# Reading a nanobody interface on interleukin-1 receptor-like 2

The surface this nanobody covered was a patch of strands and flanking loops on an Ig-like C2-type domain of human interleukin-1 receptor-like 2. It combined aromatic and leucine side chains, polar groups and exposed backbone.

Target sequence: DGCKDIFMKNEILSASQPFAFNCTFPPITSGEVSVTWYKNSSKIPVSKIIQSRIHQDETWILFLPMEWGDSGVYQCVIKGRDSCHRIHVNLT

Starting nanobody, 126 residues: EVQLLESGGGEVQPGGSLRLSCAASGFTLSNYYNSWYRQAPGKQREWVSTITPRGSPGYAESVKGRFTISRDNAKNTLYLQMSSLRAEDTAVYYCAAFKLTPDGPGASGPKDFDYWGQGTLVTVKP

Folding the sequences together gives this model.
Amino acid sequence: DGCKDIFMKNEILSASQPFAFNCTFPPITSGEVSVTWYKNSSKIPVSKIIQSRIHQDETWILFLPMEWGDSGVYQCVIKGRDSCHRIHVNLT
Amino acid sequence: EVQLLESGGGEVQPGGSLRLSCAASGFTLSNYYNSWYRQAPGKQREWVSTITPRGSPGYAESVKGRFTISRDNAKNTLYLQMSSLRAEDTAVYYCAAFKLTPDGPGASGPKDFDYWGQGTLVTVKP
């Protein structure tokens, strides 16, 4: 799909507590970008999953709280005017 | 000067209700994530509830269904409505305000840039 893949270090989960992860790719443009989160390479964005405790705030994904079943490999797709980056992170 | 001032604590019977308030001055609560934490004697401070800048709440499992977090933006005040109180809810309750930092990739929590109140004691009588 023309997106460049970037793999970030794994992150350790803390269940039953708030948890936030920032999907940044330096340099971050100040222009209009769209950020979409996916779990386990699903074609359905995390935002369409019916769970009120998971929020997106700009480039952040926030869990209020993080739960046992939230572990997995996440993909954050950042699309700008002429760019697309897909950032992979394993939340374990 | 930035301040968070909690009030509304006190003694209550089991099954009772209390409403905690946290008035903010020197900054706007709705630009931050706002949280309640509590600390019982001899225990570590534990997360109770958080409300996002847009007003979406989250709760610890131990209080879900009994506590309600809310914010009045016109009064710049955070609330915690507590009901069905139990002895286990006895603690000093703290309000806090957090921003997610934009300073790099990776996981973050709300602990390094926040403001904390001084706490208000809630005692649930046996």

Numbering runs sequentially along each chain, without an antibody scheme. All structures and binding effects here came from computation, not measurement.

At the start, the binder's CDR3 lay along target A20, F21 and N22, its Y33 reached target D57 and L62, and its framework W47 rested on target Q17, P18, L64 and P65. Each step mutated the running best.

## G58->Y/G104->R/G106->K

G58 in CDR2 grazed target L64. In CDR3, G104 brushed target N22 and T24, and G106 shared a backbone hydrogen bond with N22. The variant behaved in prediction as an improved binder and became the running best.

Y58 packed against target R53, H55 and L64, hydrogen-bonding to H55. R104 met target W60 and bonded through its backbone to N22, while K106 lay on target F21 and formed a salt bridge with E11. Side chains probably filled space the glycines had left empty, though no mutation could be credited alone.

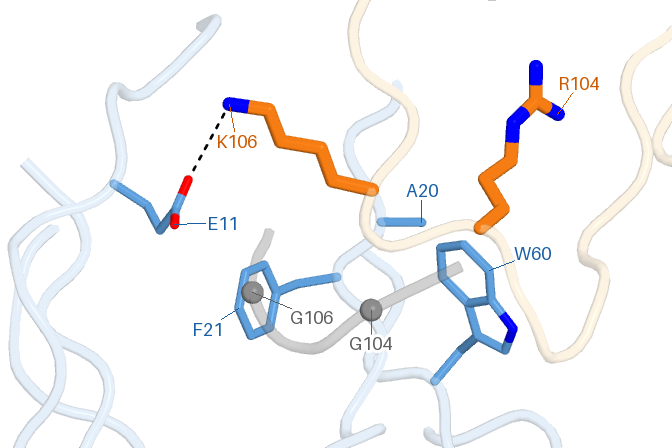
G106->K and G104->R near target E11, F21 and W60, with old residues in gray, new side chains in orange and the target in blue. In every panel, a dashed line is a polar contact in that particular model; a bond that most other predictions lack is treated as absent in the text.

## P102->R/G109->H

In CDR3, the P102 backbone bonded to target N22, and G109 skimmed target Q17 and P18. With these mutations, binding would probably be improved, and both were carried forward.

R102 kept the backbone bond, and H109 only brushed target S14, so the contacts left the gain unexplained.

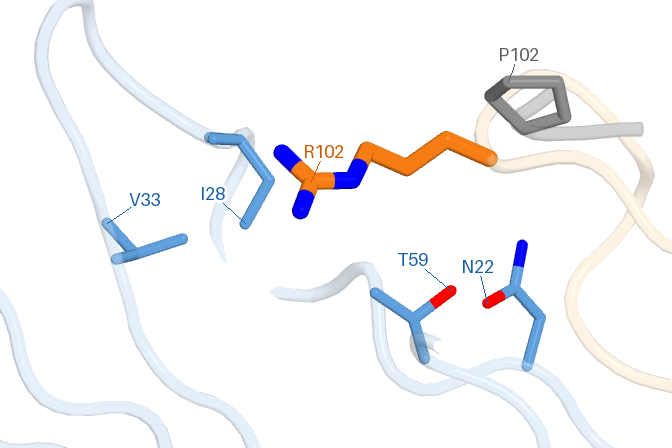
P102->R near target N22, I28, V33 and T59.

## Y58->T/L100->F/T101->H

Y58 lay against target R53, H55 and L64 and bonded to the S52 backbone. In CDR3, L100 touched target A20, D57 and W60, and the T101 backbone bonded to W60. Predicted binding showed a large loss relative to the running best.

T58 retained only target L64, and H101 lost the bond. Those losses may have outweighed the added reach of F100 to target L62.

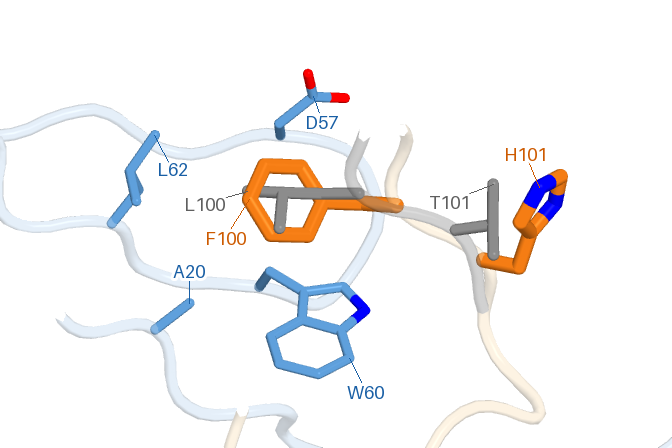
L100->F and T101->H near target A20, D57, W60 and L62.

## T101->S/K106->R

Before this step, the T101 backbone bonded to target W60, and K106 rested on target F21. The variant was modelled as a compromised binder.

S101 preserved the bond, while R106 kept target F21 and added F25 and a bond to the T24 backbone. Nothing in these contacts explained the decline.

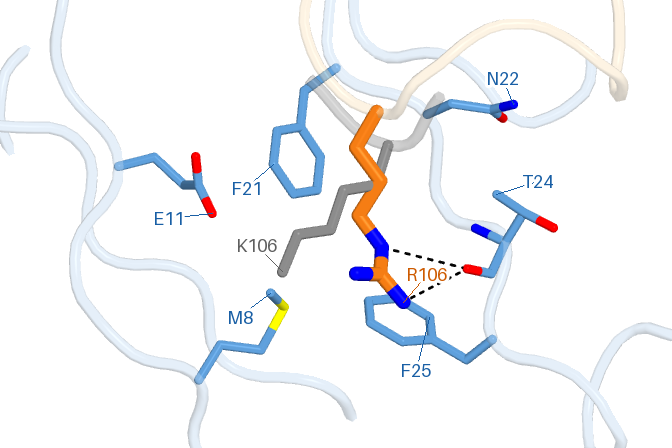
K106->R near target E11, F21, T24 and F25.

## Y33->R/S108->R/P110->M

Y33 in CDR1 hydrogen-bonded to target D57 and packed against D57, L62 and L64. In CDR3, S108 grazed target F19, and P110 had no stable partner. If these mutations were made, binding would probably be severely compromised.

No reliable pose emerged. Arginine might seem a match for target D57, but it may have been a poor substitute for an aromatic ring beside the leucines.

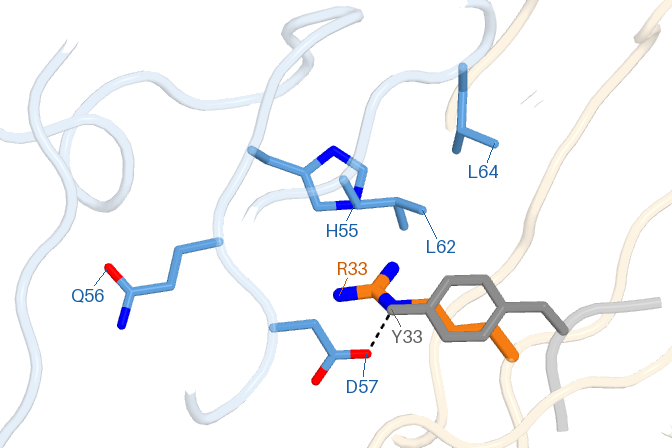
Y33->R near target D57, L62 and L64.

## H109->V/P110->D

In CDR3, H109 lightly touched target S14, while P110 made no lasting contact. The computed result was a loss relative to the running best.

V109 packed against target P18, and D110 brushed target Q17. The contacts offered no clear cause, although removing proline may have loosened the loop.

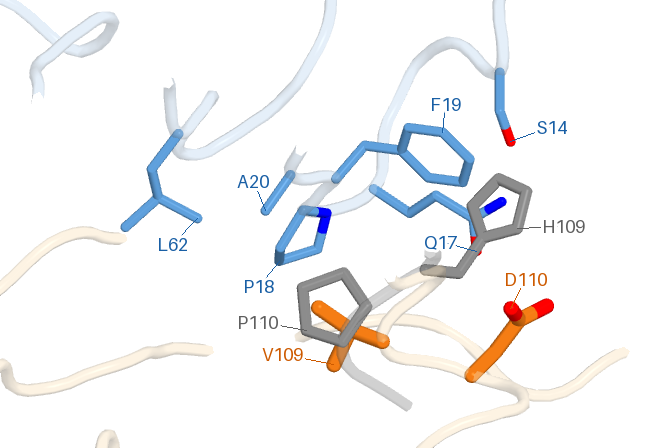
H109->V/P110->D near target S14, Q17 and P18.

## T52->Y

T52 in CDR2 only just reached target L64. The tyrosine variant behaved as a compromised binder in the prediction.

Y52 packed against target H55 and L64 and hydrogen-bonded to H55. Since the binder's Y58 already used that patch, another ring may have crowded it.

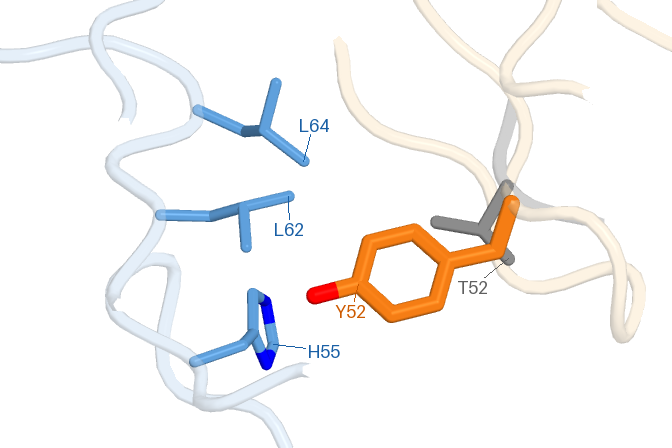
T52->Y near target H55, L62 and L64.

## A107->I

A107 in CDR3 made glancing contact with target F19 and A20. With isoleucine there, binding was expected to improve, and this variant became the running best.

I107 packed against target A20 and W60 and paired its backbone with A20. Elsewhere, binder Y37 bonded to target Q17, F98 met target P18, and the S108 backbone bonded to target S14. The larger hydrophobic side chain probably seated the loop more snugly.

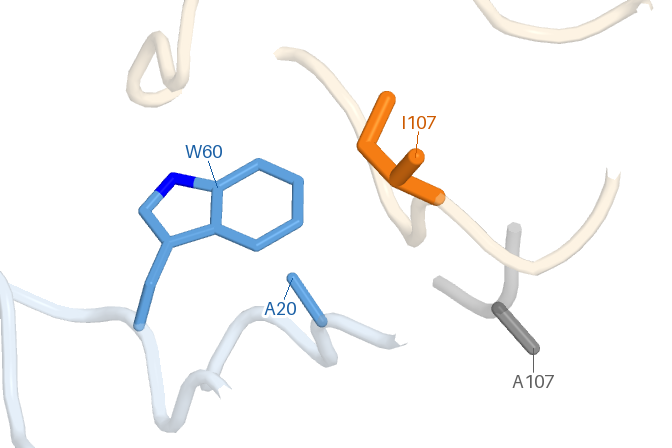
A107->I near target A20 and W60, with the old binder laid onto the new pose.

## Y33->V/K106->F

Y33 bonded to target D57 and covered L62 and L64, while K106 formed a salt bridge with target E11 and touched F21. Modelled binding showed a loss against the running best.

V33 scarcely reached target L62, and F106 lay against target E11, F19 and F21. Nonpolar packing apparently could not replace the hydrogen bond and charge pair.

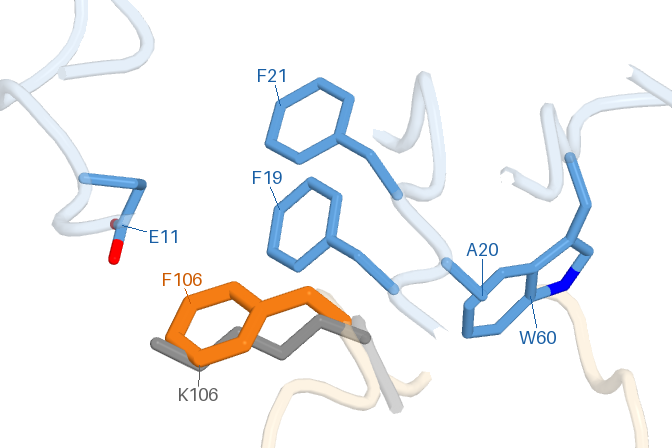
K106->F near target E11, F19 and F21.

## Y33->K/L100->Y

Y33 held target D57, L62 and L64, and L100 rested on target D57 and W60. The variant was predicted to be a badly compromised binder.

It could not be placed on the target with confidence. This echoed the earlier positive charge at binder position 33, though the bulkier Y100 may also have contributed.

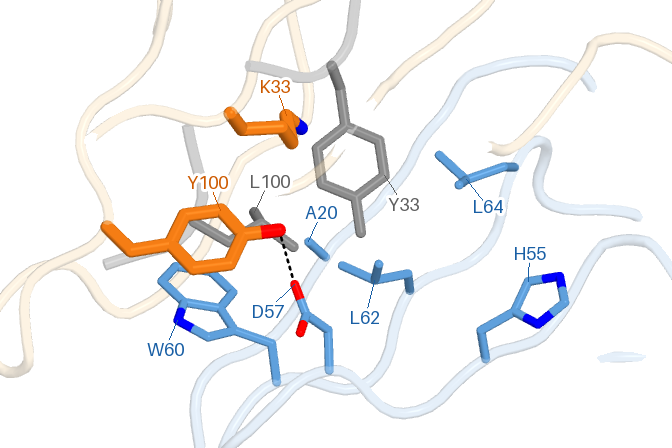
Y33->K/L100->Y near target D57, W60, L62 and L64.

## Y58->M/R102->F/K106->V

Y58 covered target R53, H55 and L64, the R102 backbone bonded to target N22, and K106 engaged target E11 and F21. With these mutations, binding would probably be much weaker.

M58 lost target R53, F102 traded its bond for packing against target T24, and V106 touched target F19 and F21 without a salt bridge. The lost ring and polar contacts plausibly shared the blame.

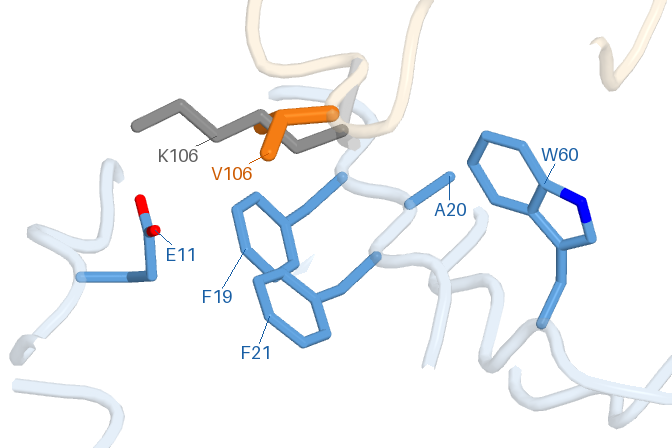
K106->V near target E11, F19 and F21.

## Y58->T/T101->N/S108->V

Y58 sat on target R53, H55 and L64. The T101 backbone bonded to target N22 and W60, and S108 bonded to target S14 and touched F19. The predicted result was a large loss relative to the running best.

T58 kept only target L64, and N101 only target W60. V108 gained target W60 and a backbone bond to A20, but binder I107 stopped packing against A20, suggesting that CDR3 had reseated unfavorably.

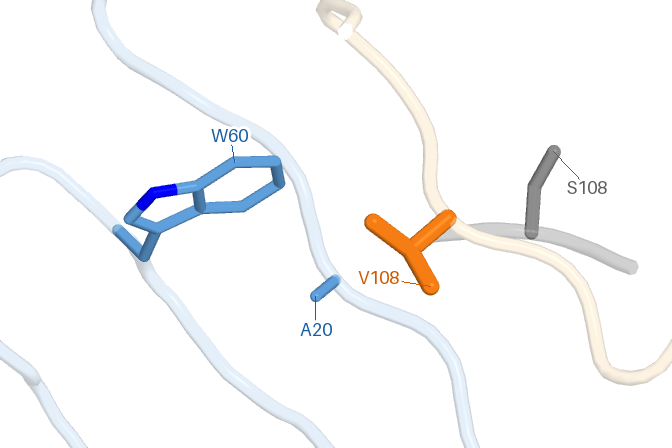
S108->V near target A20 and W60, with the old binder laid onto the new pose.

## Y33->W/D103->L/P105->V

Y33 engaged target D57, L62 and L64. In CDR3, D103 grazed target N22, and P105 paired with its backbone. In the model, the variant behaved as a far poorer binder.

The pose shifted. W33 touched target W60 and L62 without bonding to D57, L103 took over the pairing with target N22, and V105 paired with target A20. The loop seemed to have slipped along the strand.

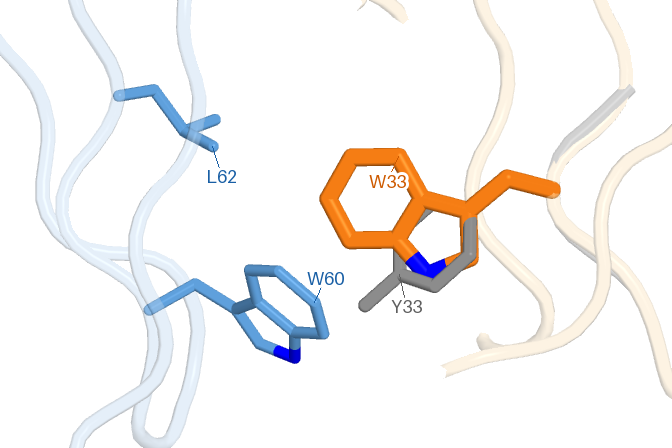
Y33->W near target W60 and L62, with the old binder laid onto the new pose.

## R102->K/P105->R

R102 and P105 both bonded to target N22 through their backbones. If these mutations were made, binding would probably be about unchanged, so the running best stayed.

Both bonds survived, presumably because they did not require those particular side chains. R105 added a salt bridge to target E11 without evident net benefit.

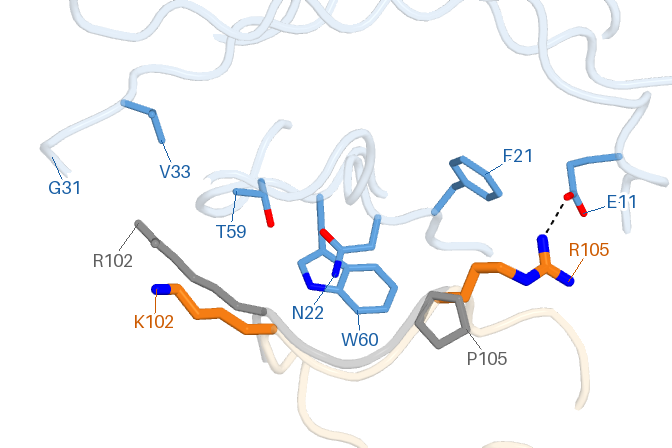
R102->K/P105->R near target E11, F21, N22 and W60.

## Y33->R/T50->P/R104->K

Y33 contacted target D57, L62 and L64, T50 in CDR2 touched target L64, and R104 engaged target N22 and W60. Computed binding fell far below that of the running best.

No trustworthy pose was found. Losing the tyrosine was again a possible cause, as was proline distorting the binder's strand.

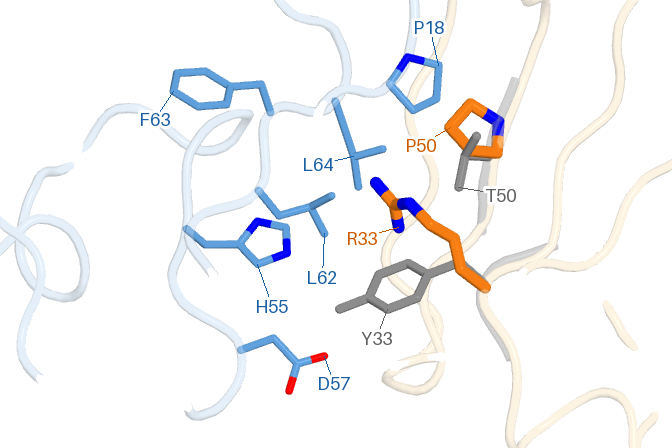
Y33->R and T50->P, laid onto the earlier pose, near target D57, L62 and L64.

## T101->W

T101 bonded through its backbone to target N22 and W60. The tryptophan variant was modelled as a severely compromised binder.

W101 kept only the bond to target W60. Binder P105 also lost its pairing with target N22, and Y37 its bond to target Q17. Threonine probably supported a loop shape that the bulky ring disturbed.

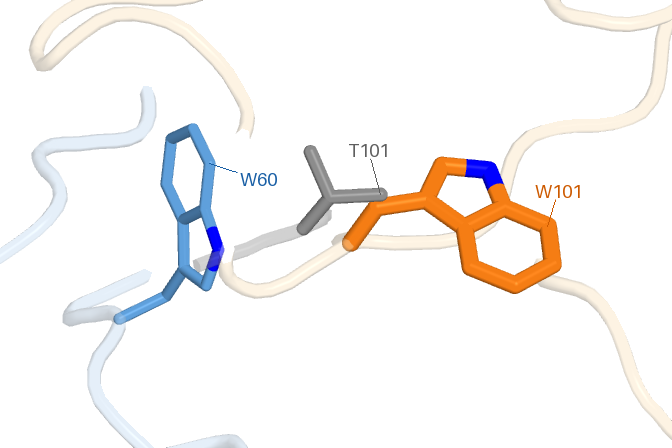
T101->W beside target W60.

## T50->Y/T101->Y

T50 rested on target L64, and the T101 backbone held target N22 and W60. With tyrosine at both positions, binding was expected to suffer greatly.

Y50 bonded to target H55 and packed against H55 and L64, but Y101 lost its backbone bonds. The pose moved, and binder W47 left target Q17 and P18, perhaps displaced by the added bulk.

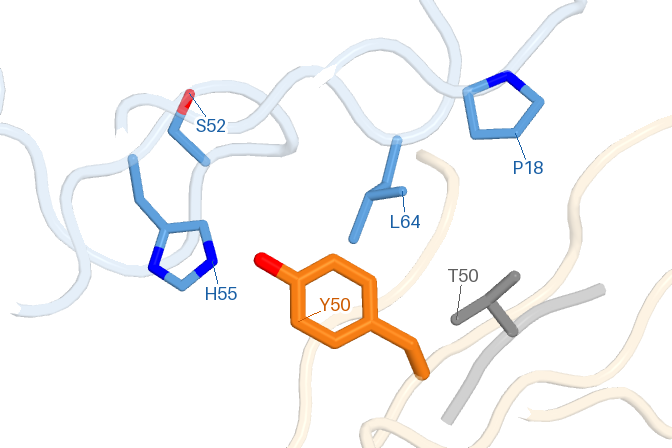
T50->Y near target P18, S52, H55 and L64.

## K99->R

K99 in CDR3 had no consistent contact with the target. The predicted result was approximate parity with the running best, and the mutation was not kept.

R99 found no partner either, as might be expected for a conservative swap. Bonds from binder Y37 to target Q17 and from binder S108 to target S14 disappeared, suggesting that neither was essential.

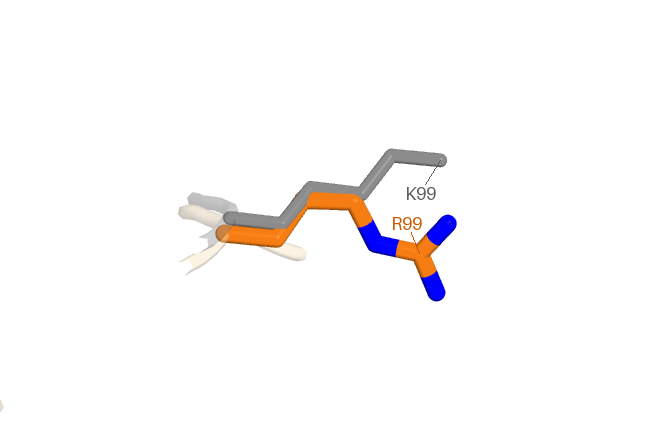
K99->R, with no target residue close enough to draw.

## L100->F/P105->T/P110->A

L100 lay against target D57 and W60, P105 paired with target N22, and P110 touched target Q17. The variant behaved in prediction as a much weaker binder.

F100 added target A20 and L62, and T105 kept its pairing and added target F21, while A110 only grazed target Q17. Binder Y33 lost target L64, and Y58 lost target R53, so local gains may have come at the expense of the wider fit.

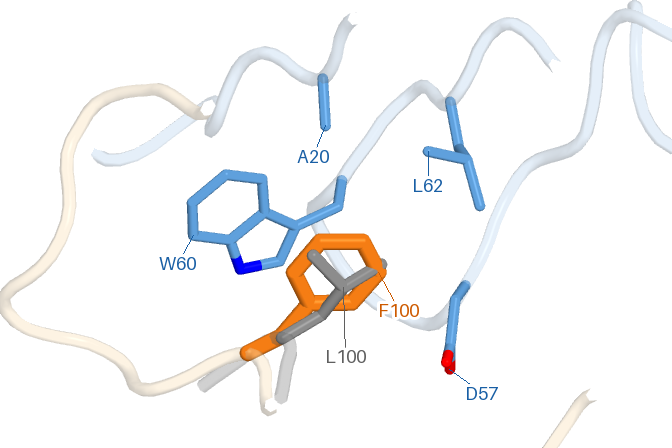
L100->F near target A20, D57, W60 and L62.

## The design and its target surface

The best design overall carried G58->Y/P102->R/G104->R/G106->K/A107->I/G109->H. It was predicted to bind far better than the start, with a confidently modelled interface.

Its sequence: EVQLLESGGGEVQPGGSLRLSCAASGFTLSNYYNSWYRQAPGKQREWVSTITPRGSPYYAESVKGRFTISRDNAKNTLYLQMSSLRAEDTAVYYCAAFKLTRDRPKISHPKDFDYWGQGTLVTVKP

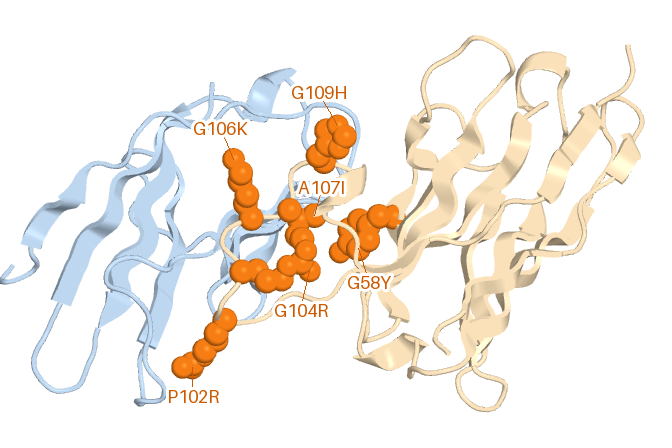
The whole complex, with the target pale blue, the binder pale orange and side chains that differ from the start as orange spheres.

The predictions favored tyrosines at binder positions 33 and 58, the first bonding to target D57 beside L62 and L64, the second covering target R53, H55 and L64. Framework W47 covered target Q17, P18 and P65.

In CDR3, they favored a backbone aligned with target A20 and N22, a compact threonine at 101, aliphatic L100 and I107 against target W60, and lysine at 106 near target E11. Of these preferences, only those at 101 and 107 were tested by single mutations.

They disfavored variants that replaced binder Y33 or Y58, especially with a positive charge at 33, and those that put aromatic rings at 50, 52, 100 or 101. Extra contacts often accompanied weaker predicted binding, so the favored approach was to fill open space while preserving the loop's alignment with the target strand.